Biochemist: The target is a PemK/MazF family toxin from a Luteibacter type II toxin-antitoxin system: MGLRSRIRPGMVLVCEFPPQDQIRTGEMTKVRPVVVVNRRMSSRPGLVNVIPISMTPPRVLAPWHVAVPATAMPAGWREKPGTRWAKCDMVATVSIERLRASTRHSRVPVSFVTPETLCAIRTALGYLFEIV

The starting antibody Fv is: VH: QVQLTESGPGLVAPSQSLSITCTVSGFSSFVFWLHWVRQPPGKGLEWLVVIDYNGYAFYNSALKSRLSISKDNSKSQVFLKMNSLQTDDTAMYYCARWFPMSYWGQGTTLTVSS VL: DIELTQSPATLSVTPGDSVSLSCRASQSVGKHRHWYQQKSHESPRLLIKYISKLESGIPSRFSGSGSGTDFTLSINSVETEDFGMYFCQQNYLFPFTFGGGTKLEIK

Backbone model:
């Protein structure tokens, strides 16, 4: 009954990306919130596609940088002022074993973006991939 | 079928403010990625602003201090305000939707004149 | 801001001629460059997206190409309905920008 068996599109989870010494230039590192963007894949049930969320503004804004409300962040990730950016150009396939709800201190409800925000993120991915 | 309709005041005096509305009708359930574009008489197109679903907006750099955009999703309406109007703000104002702008309204004319 | 420079400003042709309209970006904008047509007294209309992808309902005599910072709209055998203004656009980086336009007119 754990989180990993219930991962769904629109969930905002904490992702443990690889340590800095195991990545290549430009790859995501460290622990960051992510938005899950796809349903469970029957062909690869242990994997999911996610969009990292960062408060670091993109150096140059593009249409695939989608603002996400701070209220959609996991507990403990909402407090700093500033815009949260779903960086759709950094979409990644990760093992569900890298994903956690939020904190380990409580049974915090899993955070979700709204259906409208998820639609905006998926549409921005479509623009990035030149299909919209 | 999705349709975009602009409405505005037509004639405004210099130094006043513009307020125009884009109404989205048809089957679309989301009003997001909606642009305002203007065209002075006999001239080209100038992109002004785009608004996403969450109300976050991206503005033309030269006009940012005079522009604001907002929306009412329940009415499928997007509102553009522009302050401190001058005669060179006279133009046709269009709303347009999507990433490449595949949907365009018919436009509304603004004349800024004494 | 990314400037788009269109050339020529005006292109006078006879129906049946084949023509090319040019647009140059001041920096790389990837493939997120588009073409719009505007006939007299009408709203703009999307013709081509992503340099070369024809929008649904646009006649096949229209085509697009480009590399680097340059991209081109071509019309094979211009028809009388094609006369009007043509604008290129980049939607790659904010702020979005249009070119100054090319007027296609009857000779």
């Amino acid at each position: 009954m754990g989180l990993r068996s219930r991962i769904r599109p629109g969930m905002v989870l904490v992702c443990e990306f690889p340590p800095q010494d195991q990545i290549r230039t430009g790859e995501m590192t460290k622990v960051r919130p992510v938005v899950v963007v796809n349903r469970r894949m029957s062909s690869r049930p242990g994997l999911v596609n996610v969009i990292p969320i960062s408060m670091t503004p993109p150096r140059v804004l593009a249409p695939w940088h989608v603002a996400v409300p701070a209220t959609a962040m996991p507990a403990g990730w909402r407090e700093k002022p500033g815009t949260r950016w779903a960086k759709c150009d950094m979409v990644a396939t990760v093992s569900i074993e890298r994903l956690r709800a939020s904190t380990r201190h409580s049974r915090v409800p899993v955070s979700f973006v709204t259906p409208e925000t998820l639609c905006a993120i998926r549409t921005a991915l479509g623009y990035l991939f030149e299909i919209v | 079928q999705v349709q975009l309709t602009e409405s505005g005041p037509g004639l405004v005096a210099p130094s006043q403010s513009l307020s125009i509305t884009c109404t989205v009708s048809g089957f679309s359930s989301f009003v997001f990625w909606l642009h305002w574009v203007r065209q002075p008489p006999g001239k080209g197109l100038e992109w002004l602003v785009v608004i996403d679903y969450n109300g976050y907006a991206f503005y033309n750099s030269a006009l940012k201090s005079r522009l604001s955009i907002s929306k009412d999703n329940s009415k499928s309406q997007v509102f553009l305000k522009m302050n401190s109007l001058q005669t060179d703000d006279t133009a046709m104002y269009y709303c347009a939707r999507w990433f490449p702008m595949s949907y365009w309204g018919q436009g509304t004319t603004l004349t800024v004149s004494s | 801001d990314i400037e788009l420079t269109q050339s020529p400003a005006t292109l006078s042709v006879t129906p049946g001629d084949s023509v090319s309209l040019s647009c140059r970006a001041s920096q790389s904008v990837g493939k997120h460059r588009h073409w719009y047509q505007q006939k007299s007294h009408e709203s703009p209309r999307l013709l081509i997206k992503y340099i070369s992808k024809l929008e649904s309902g646009i006649p096949s005599r229209f085509s697009g190409s480009g590399s680097g910072t340059d991209f081109t709209l071509s019309i094979n055998s211009v028809e009388t309905e094609d006369f009007g203004m043509y604008f290129c656009q980049q939607n790659y980086l904010f702020p979005f920008t249009f070119g100054g336009g090319t007027k296609l007119e009857i000779k």

How does it sit?

Structural biologist: Numbering runs sequentially along each chain, and residues not marked heavy or light are the target's. The heavy chain lies along the helix from Glu116 to Tyr127, while the light chain meets Tyr127, Glu130 and Val132. Both reach the loop around Pro63. All structures and effects on binding here are modeled and untested by experiment.

Biochemist: What does light K31L do?

Structural biologist: Computed binding goes down sharply. Light Lys31, in CDR-L1, rests against Glu130, and leucine presumably loses a favorable charge pairing. The mutant has no reliable pose to confirm that.

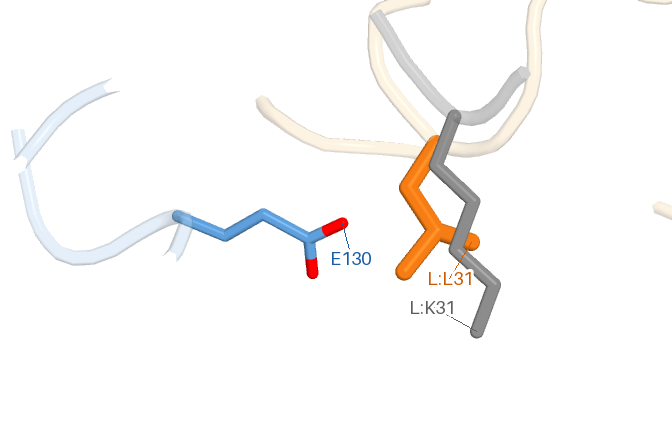
Light K31L beside Glu130, with the old side chain gray, the new one orange and target residues blue. In every panel, a dashed line is a polar contact in that particular model; some don't hold up in repeat predictions, and the text doesn't count them.

Biochemist: And heavy F99W + heavy P100R + light F94W?

Structural biologist: That is predicted to weaken binding greatly. The original CDR3 residues cover Pro63, Tyr127 and their neighbors. Larger side chains may crowd this center, but the placement is too uncertain to tell.

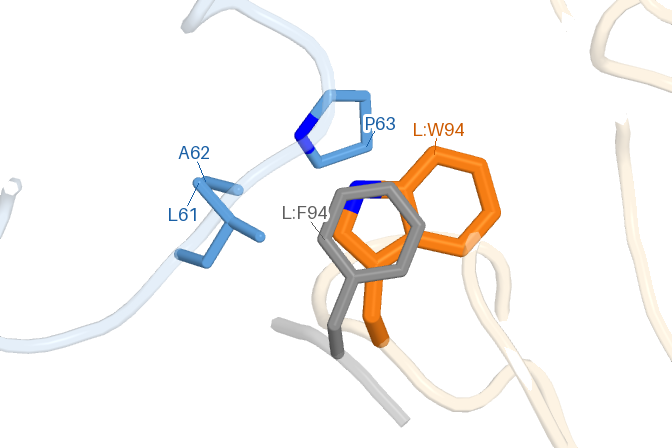
Light F94W with Leu61, Ala62 and Pro63.

Biochemist: What about heavy W33L + heavy Y53L + light F96Y?

Structural biologist: It is predicted to bind much more weakly, with no dependable pose. Heavy Trp33 and light Phe96 both touch Pro63, and heavy Tyr53 meets Glu116. Disturbed packing around the proline is one possible cause.

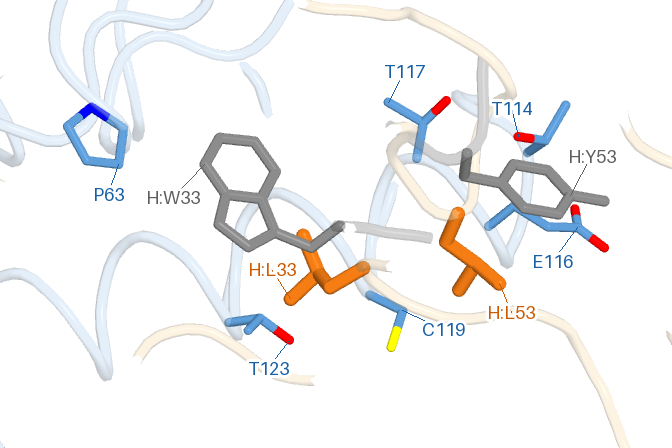
Heavy Y53L and heavy W33L near Pro63, Glu116 and Thr123.

Biochemist: Heavy Y53I + light L93A?

Structural biologist: This pair is predicted to boost binding and becomes the reference, the design to beat. Heavy Ile53, in CDR-H2, keeps Glu116 and adds Ala120, so a compact, branched side chain may suit the helix. Light Ala93 only grazes Val60, which the leucine pressed against. Either substitution could be responsible.

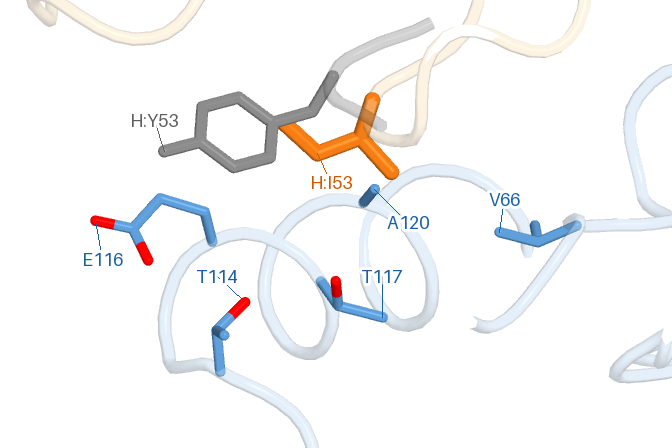
Heavy Y53I near Glu116 and Ala120.

Biochemist: From there, heavy F30R + heavy F58R + light Y50N?

Structural biologist: Computed binding goes down steeply. Heavy Arg30 shifts from Glu116 to Cys119. Heavy Arg58 trades packing against Leu61 and Trp85 for a hydrogen bond to the His65 backbone. Light Asn50 still bonds to Val132 but loses the ring's contact with Tyr127 and Glu130. Polar contacts apparently cannot replace that much packing.

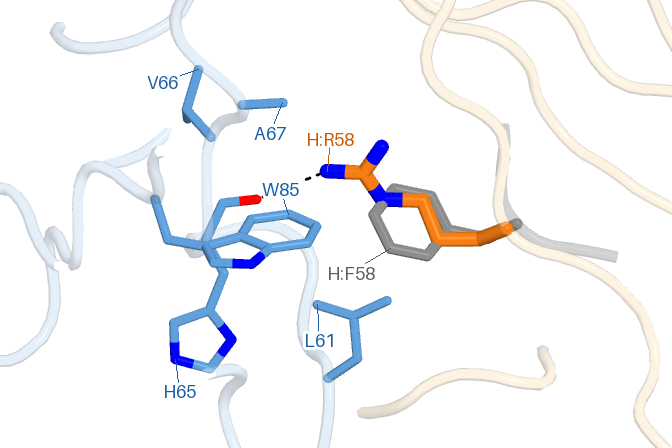
Heavy F58R with Leu61, His65 and Trp85.

Biochemist: How does heavy F32T + light H34I + light F94M fare?

Structural biologist: It is predicted to diminish binding greatly, and no convincing pose emerges. Isoleucine cannot make light His34's hydrogen bond to Tyr127, and the rings against Ala120 and the Leu61–Pro63 stretch are gone. Any of these could matter.

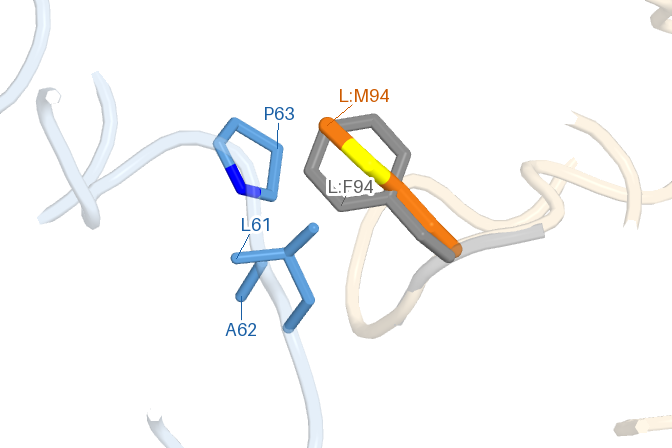
Light F94M beside Leu61, Ala62 and Pro63.

Biochemist: Heavy I53F + light K49M?

Structural biologist: The mutant is predicted to bind far more weakly and cannot be placed reliably. Phenylalanine replaces the isoleucine against Glu116 and Ala120, while framework light Lys49, which brushes Val132, loses its charge. Bulk alone is a doubtful explanation, since the starting tyrosine fits.

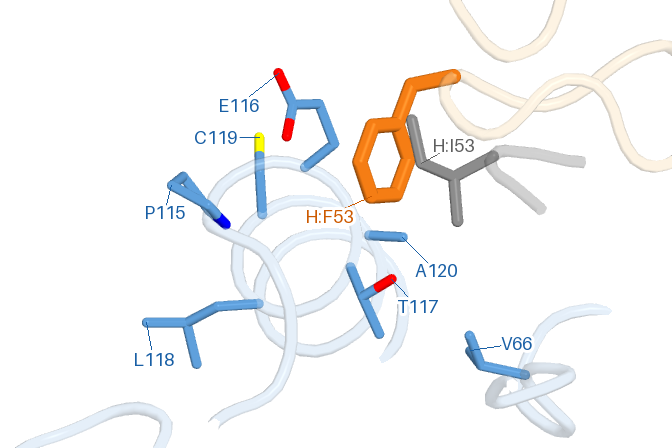
Heavy I53F near Glu116, Cys119 and Ala120.

Biochemist: What happens with heavy F30T + heavy F99H + light N91G?

Structural biologist: Computed binding goes up, making this the reference. Heavy Thr30 still meets Glu116, and heavy His99 keeps a ring against Pro63 and Tyr127. Light Gly91 loses side-chain packing with Tyr127 but retains its backbone hydrogen bond, and light Lys49 settles against Val132. These small shifts don't clearly explain the gain.

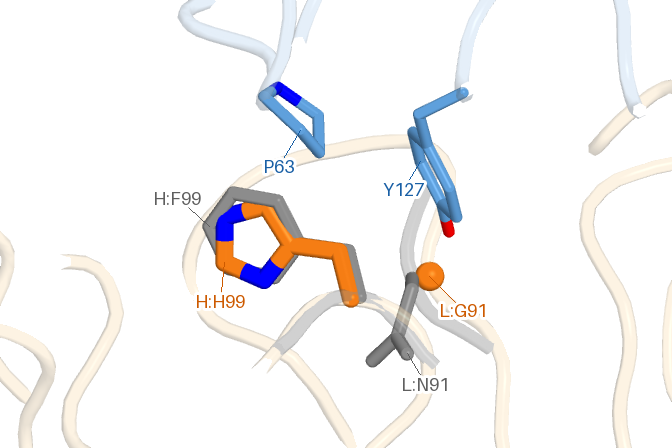
Heavy F99H and light N91G with Pro63 and Tyr127.

Biochemist: And light K31R + light Y50E + light F96Y?

Structural biologist: They are predicted to weaken binding severely. Light Arg31 forms a salt bridge with Glu130, and light Tyr96 still touches Pro63. But light Glu50 puts a negative charge near Glu130 and gives up Tyr127 and Val132, while light His32 loses its bond to the Tyr127 backbone. Repulsion and lost packing probably outweigh the bridge.

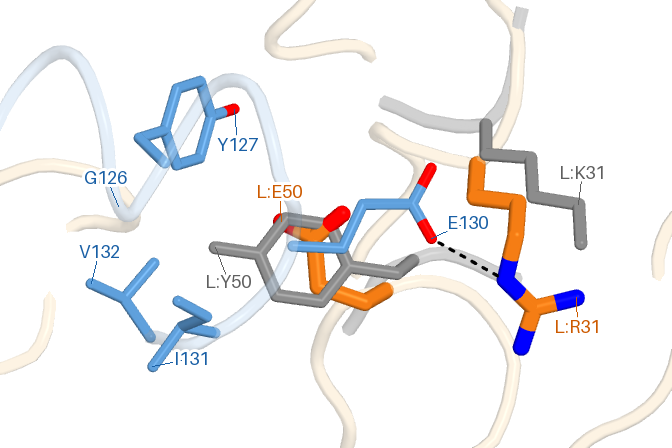
Light Y50E and light K31R near Tyr127, Glu130 and Val132.

Biochemist: Heavy T30F + light K49R + light Y50F?

Structural biologist: Computed binding hardly moves, so the reference stays. Either residue at heavy 30 reaches Glu116. Light Phe50 keeps the tyrosine's packing but loses its hydrogen bond to the Val132 backbone, and light Arg49 gains one there, perhaps compensating.

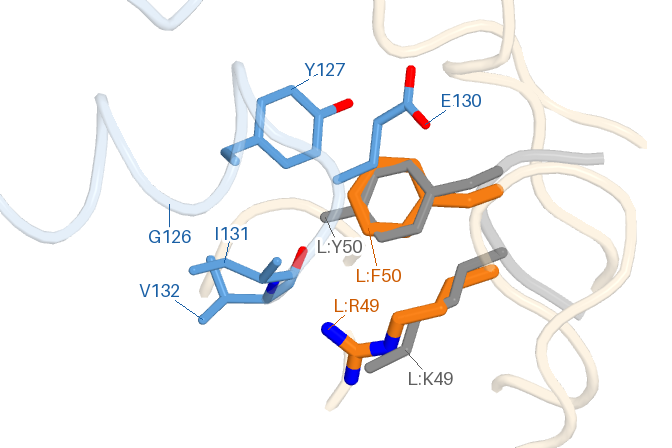
Light Y50F and light K49R with Tyr127, Glu130 and Val132.

Biochemist: What about heavy Y56D alone?

Structural biologist: It is predicted to diminish binding. Heavy Tyr56, in CDR-H2, spans Ala67, Thr83 and Trp85, whereas aspartate scarcely reaches Ala67. A short, charged side chain seems a poor match for this largely nonpolar patch.

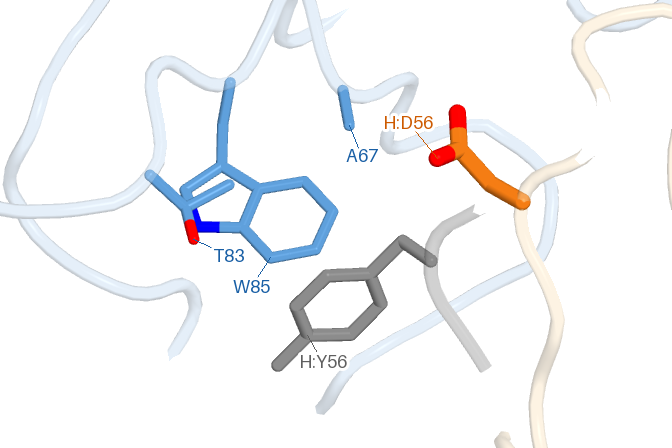
Heavy Y56D with Ala67, Thr83 and Trp85.

Biochemist: Heavy F58L + light Y50F?

Structural biologist: Predicted binding is essentially level, and neither is kept. Heavy Leu58 holds Leu61 but releases Trp85. Light Phe50 again packs like tyrosine, now without an arginine next door, suggesting the ring matters more than the hydroxyl.

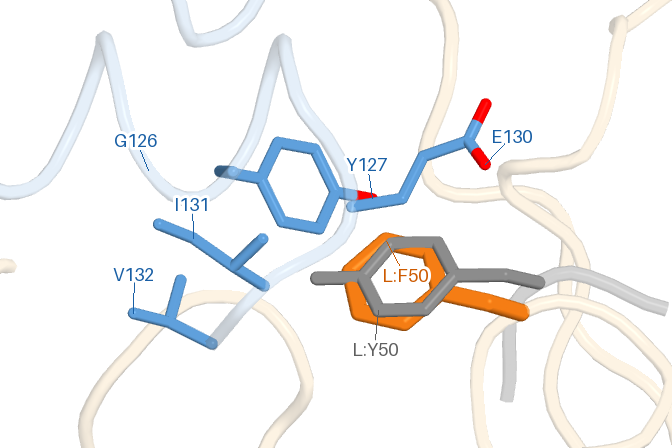
Light Y50F beside Tyr127, Glu130 and Val132.

Biochemist: How about heavy N54Y + heavy F58M + light F94I?

Structural biologist: Computed binding goes down a long way. Heavy Tyr54 bonds to Thr114 and Thr117 but loses the asparagine's bond to the Ala67 backbone. Heavy Met58 releases Trp85, as leucine did harmlessly. Light Ile94 keeps Leu61 but leaves Ala62 and Pro63, a plausible cost, though not an isolated one.

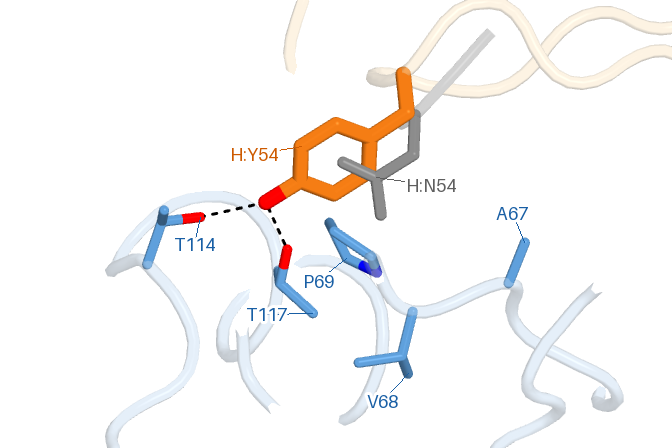
Heavy N54Y near Ala67, Thr114 and Thr117.

Biochemist: Heavy I53M + light F94Y + light F96Y?

Structural biologist: This is predicted to bind more weakly. Heavy Met53 keeps Glu116 but loses Ala120. Both tyrosines preserve the phenylalanines' contacts, although their hydroxyls may be awkward to bury around Pro63.

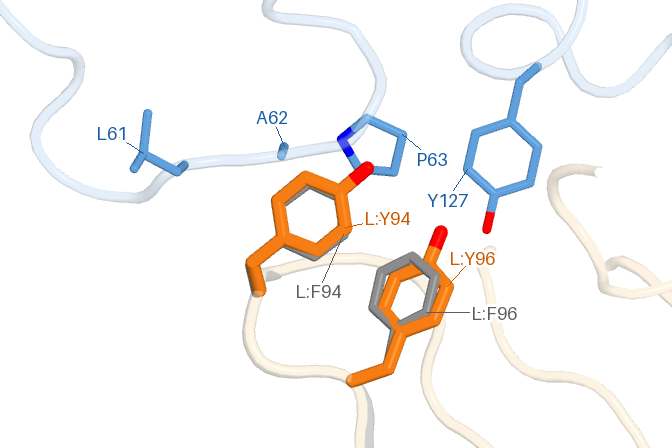
Light F94Y and light F96Y with Leu61, Ala62 and Pro63.

Biochemist: And heavy F58T + heavy W98D?

Structural biologist: Computed binding is about the same, leaving the reference in place. Heavy Thr58 retains Leu61 without Trp85, and heavy Asp98 loses the tryptophan's contact with Thr123. Heavy Phe32 picks up Cys119, while heavy Ile53 slips off Ala120. Neither replaced ring appears essential.

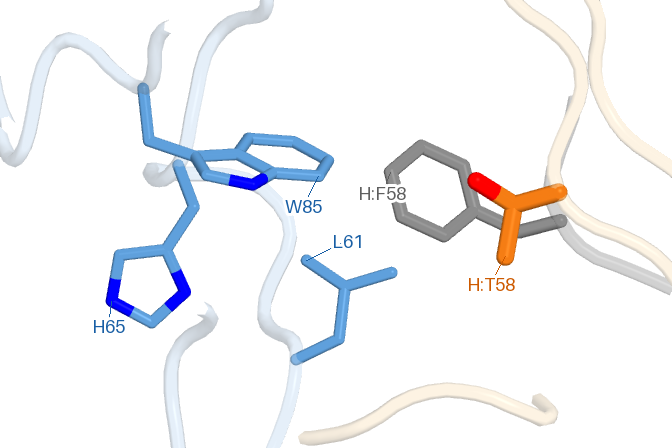
Heavy F58T near Leu61, His65 and Trp85.

Biochemist: What does heavy N54A do?

Structural biologist: It is predicted to strengthen binding and becomes the reference. Alanine gives up hydrogen bonds to Ala67 and Thr117 and touches Glu116 instead. Heavy Phe32 moves from Ala120 to Cys119 and Thr123, and heavy Ile53 gains Cys119. The smaller side chain may let its neighbors settle better against the helix.

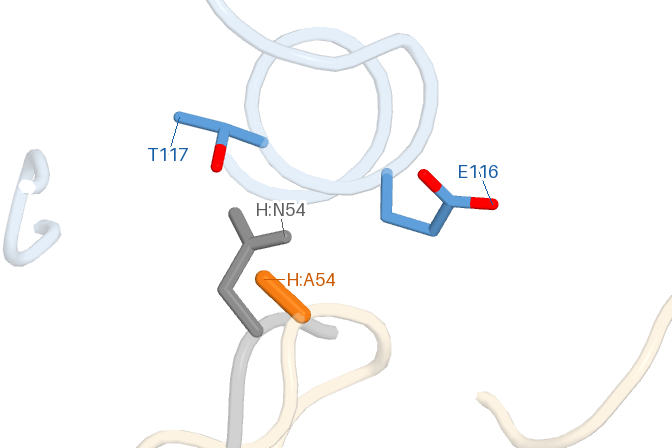
Heavy N54A with Glu116 and Thr117, the old binder laid onto the new pose.

Biochemist: Heavy W33Q + heavy F58L + light F94Y?

Structural biologist: Computed binding goes down. Heavy Trp33 lies across Thr123, Ala124 and Tyr127 in the reference, whereas glutamine makes no lasting contact. Heavy Leu58 again releases Trp85, and light Tyr94 keeps the old contacts. The missing indole is the likeliest cause, though the added hydroxyl could contribute.

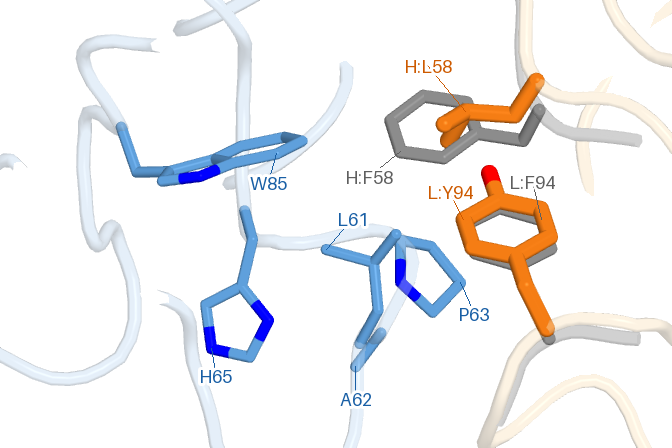
Light F94Y and heavy F58L near Leu61, Pro63 and Trp85.

Biochemist: Which design is best overall?

Structural biologist: It carries heavy F30T + heavy Y53I + heavy N54A + heavy F99H + light N91G + light L93A, and is predicted to bind far more tightly than the start, with a confidently modeled interface: VH: QVQLTESGPGLVAPSQSLSITCTVSGFSSTVFWLHWVRQPPGKGLEWLVVIDIAGYAFYNSALKSRLSISKDNSKSQVFLKMNSLQTDDTAMYYCARWHPMSYWGQGTTLTVSS VL: DIELTQSPATLSVTPGDSVSLSCRASQSVGKHRHWYQQKSHESPRLLIKYISKLESGIPSRFSGSGSGTDFTLSINSVETEDFGMYFCQQGYAFPFTFGGGTKLEIK

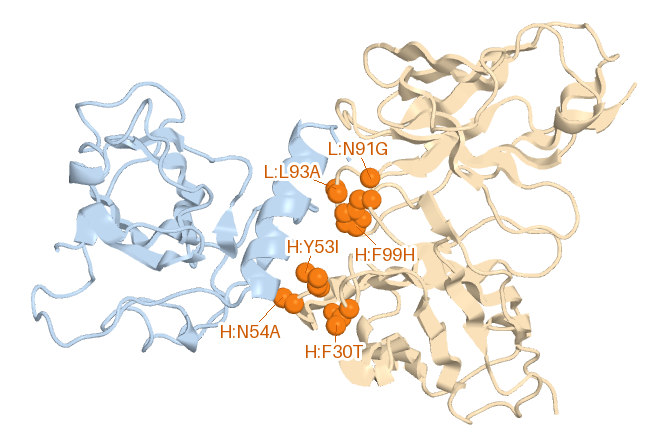
The final complex, target pale blue and binder pale orange, with side chains that differ from the start as orange spheres.

Biochemist: So what does this target want?

Structural biologist: The predictions favor rings around Pro63 and Tyr127: heavy Trp33 and His99, light Phe94 and Phe96, and tyrosine or phenylalanine at light 50. Light His32, His34 and the Gly91 backbone supply hydrogen bonds to Tyr127. Along the helix, they favor compact, nonpolar heavy Ile53 and Ala54 beside heavy Phe32. Heavy Tyr56 suits the Trp85 patch, and light Lys31 suits Glu130. Heavy 30, 58 and 98 look more tolerant.

They disfavor leucine at light 31, aspartate at heavy 56 and probably an acid facing Glu130 or trading central rings for polar contacts. Only the preferences at heavy 54, heavy 56 and light 31 rest on single substitutions; the others are inferred from combinations and contacts.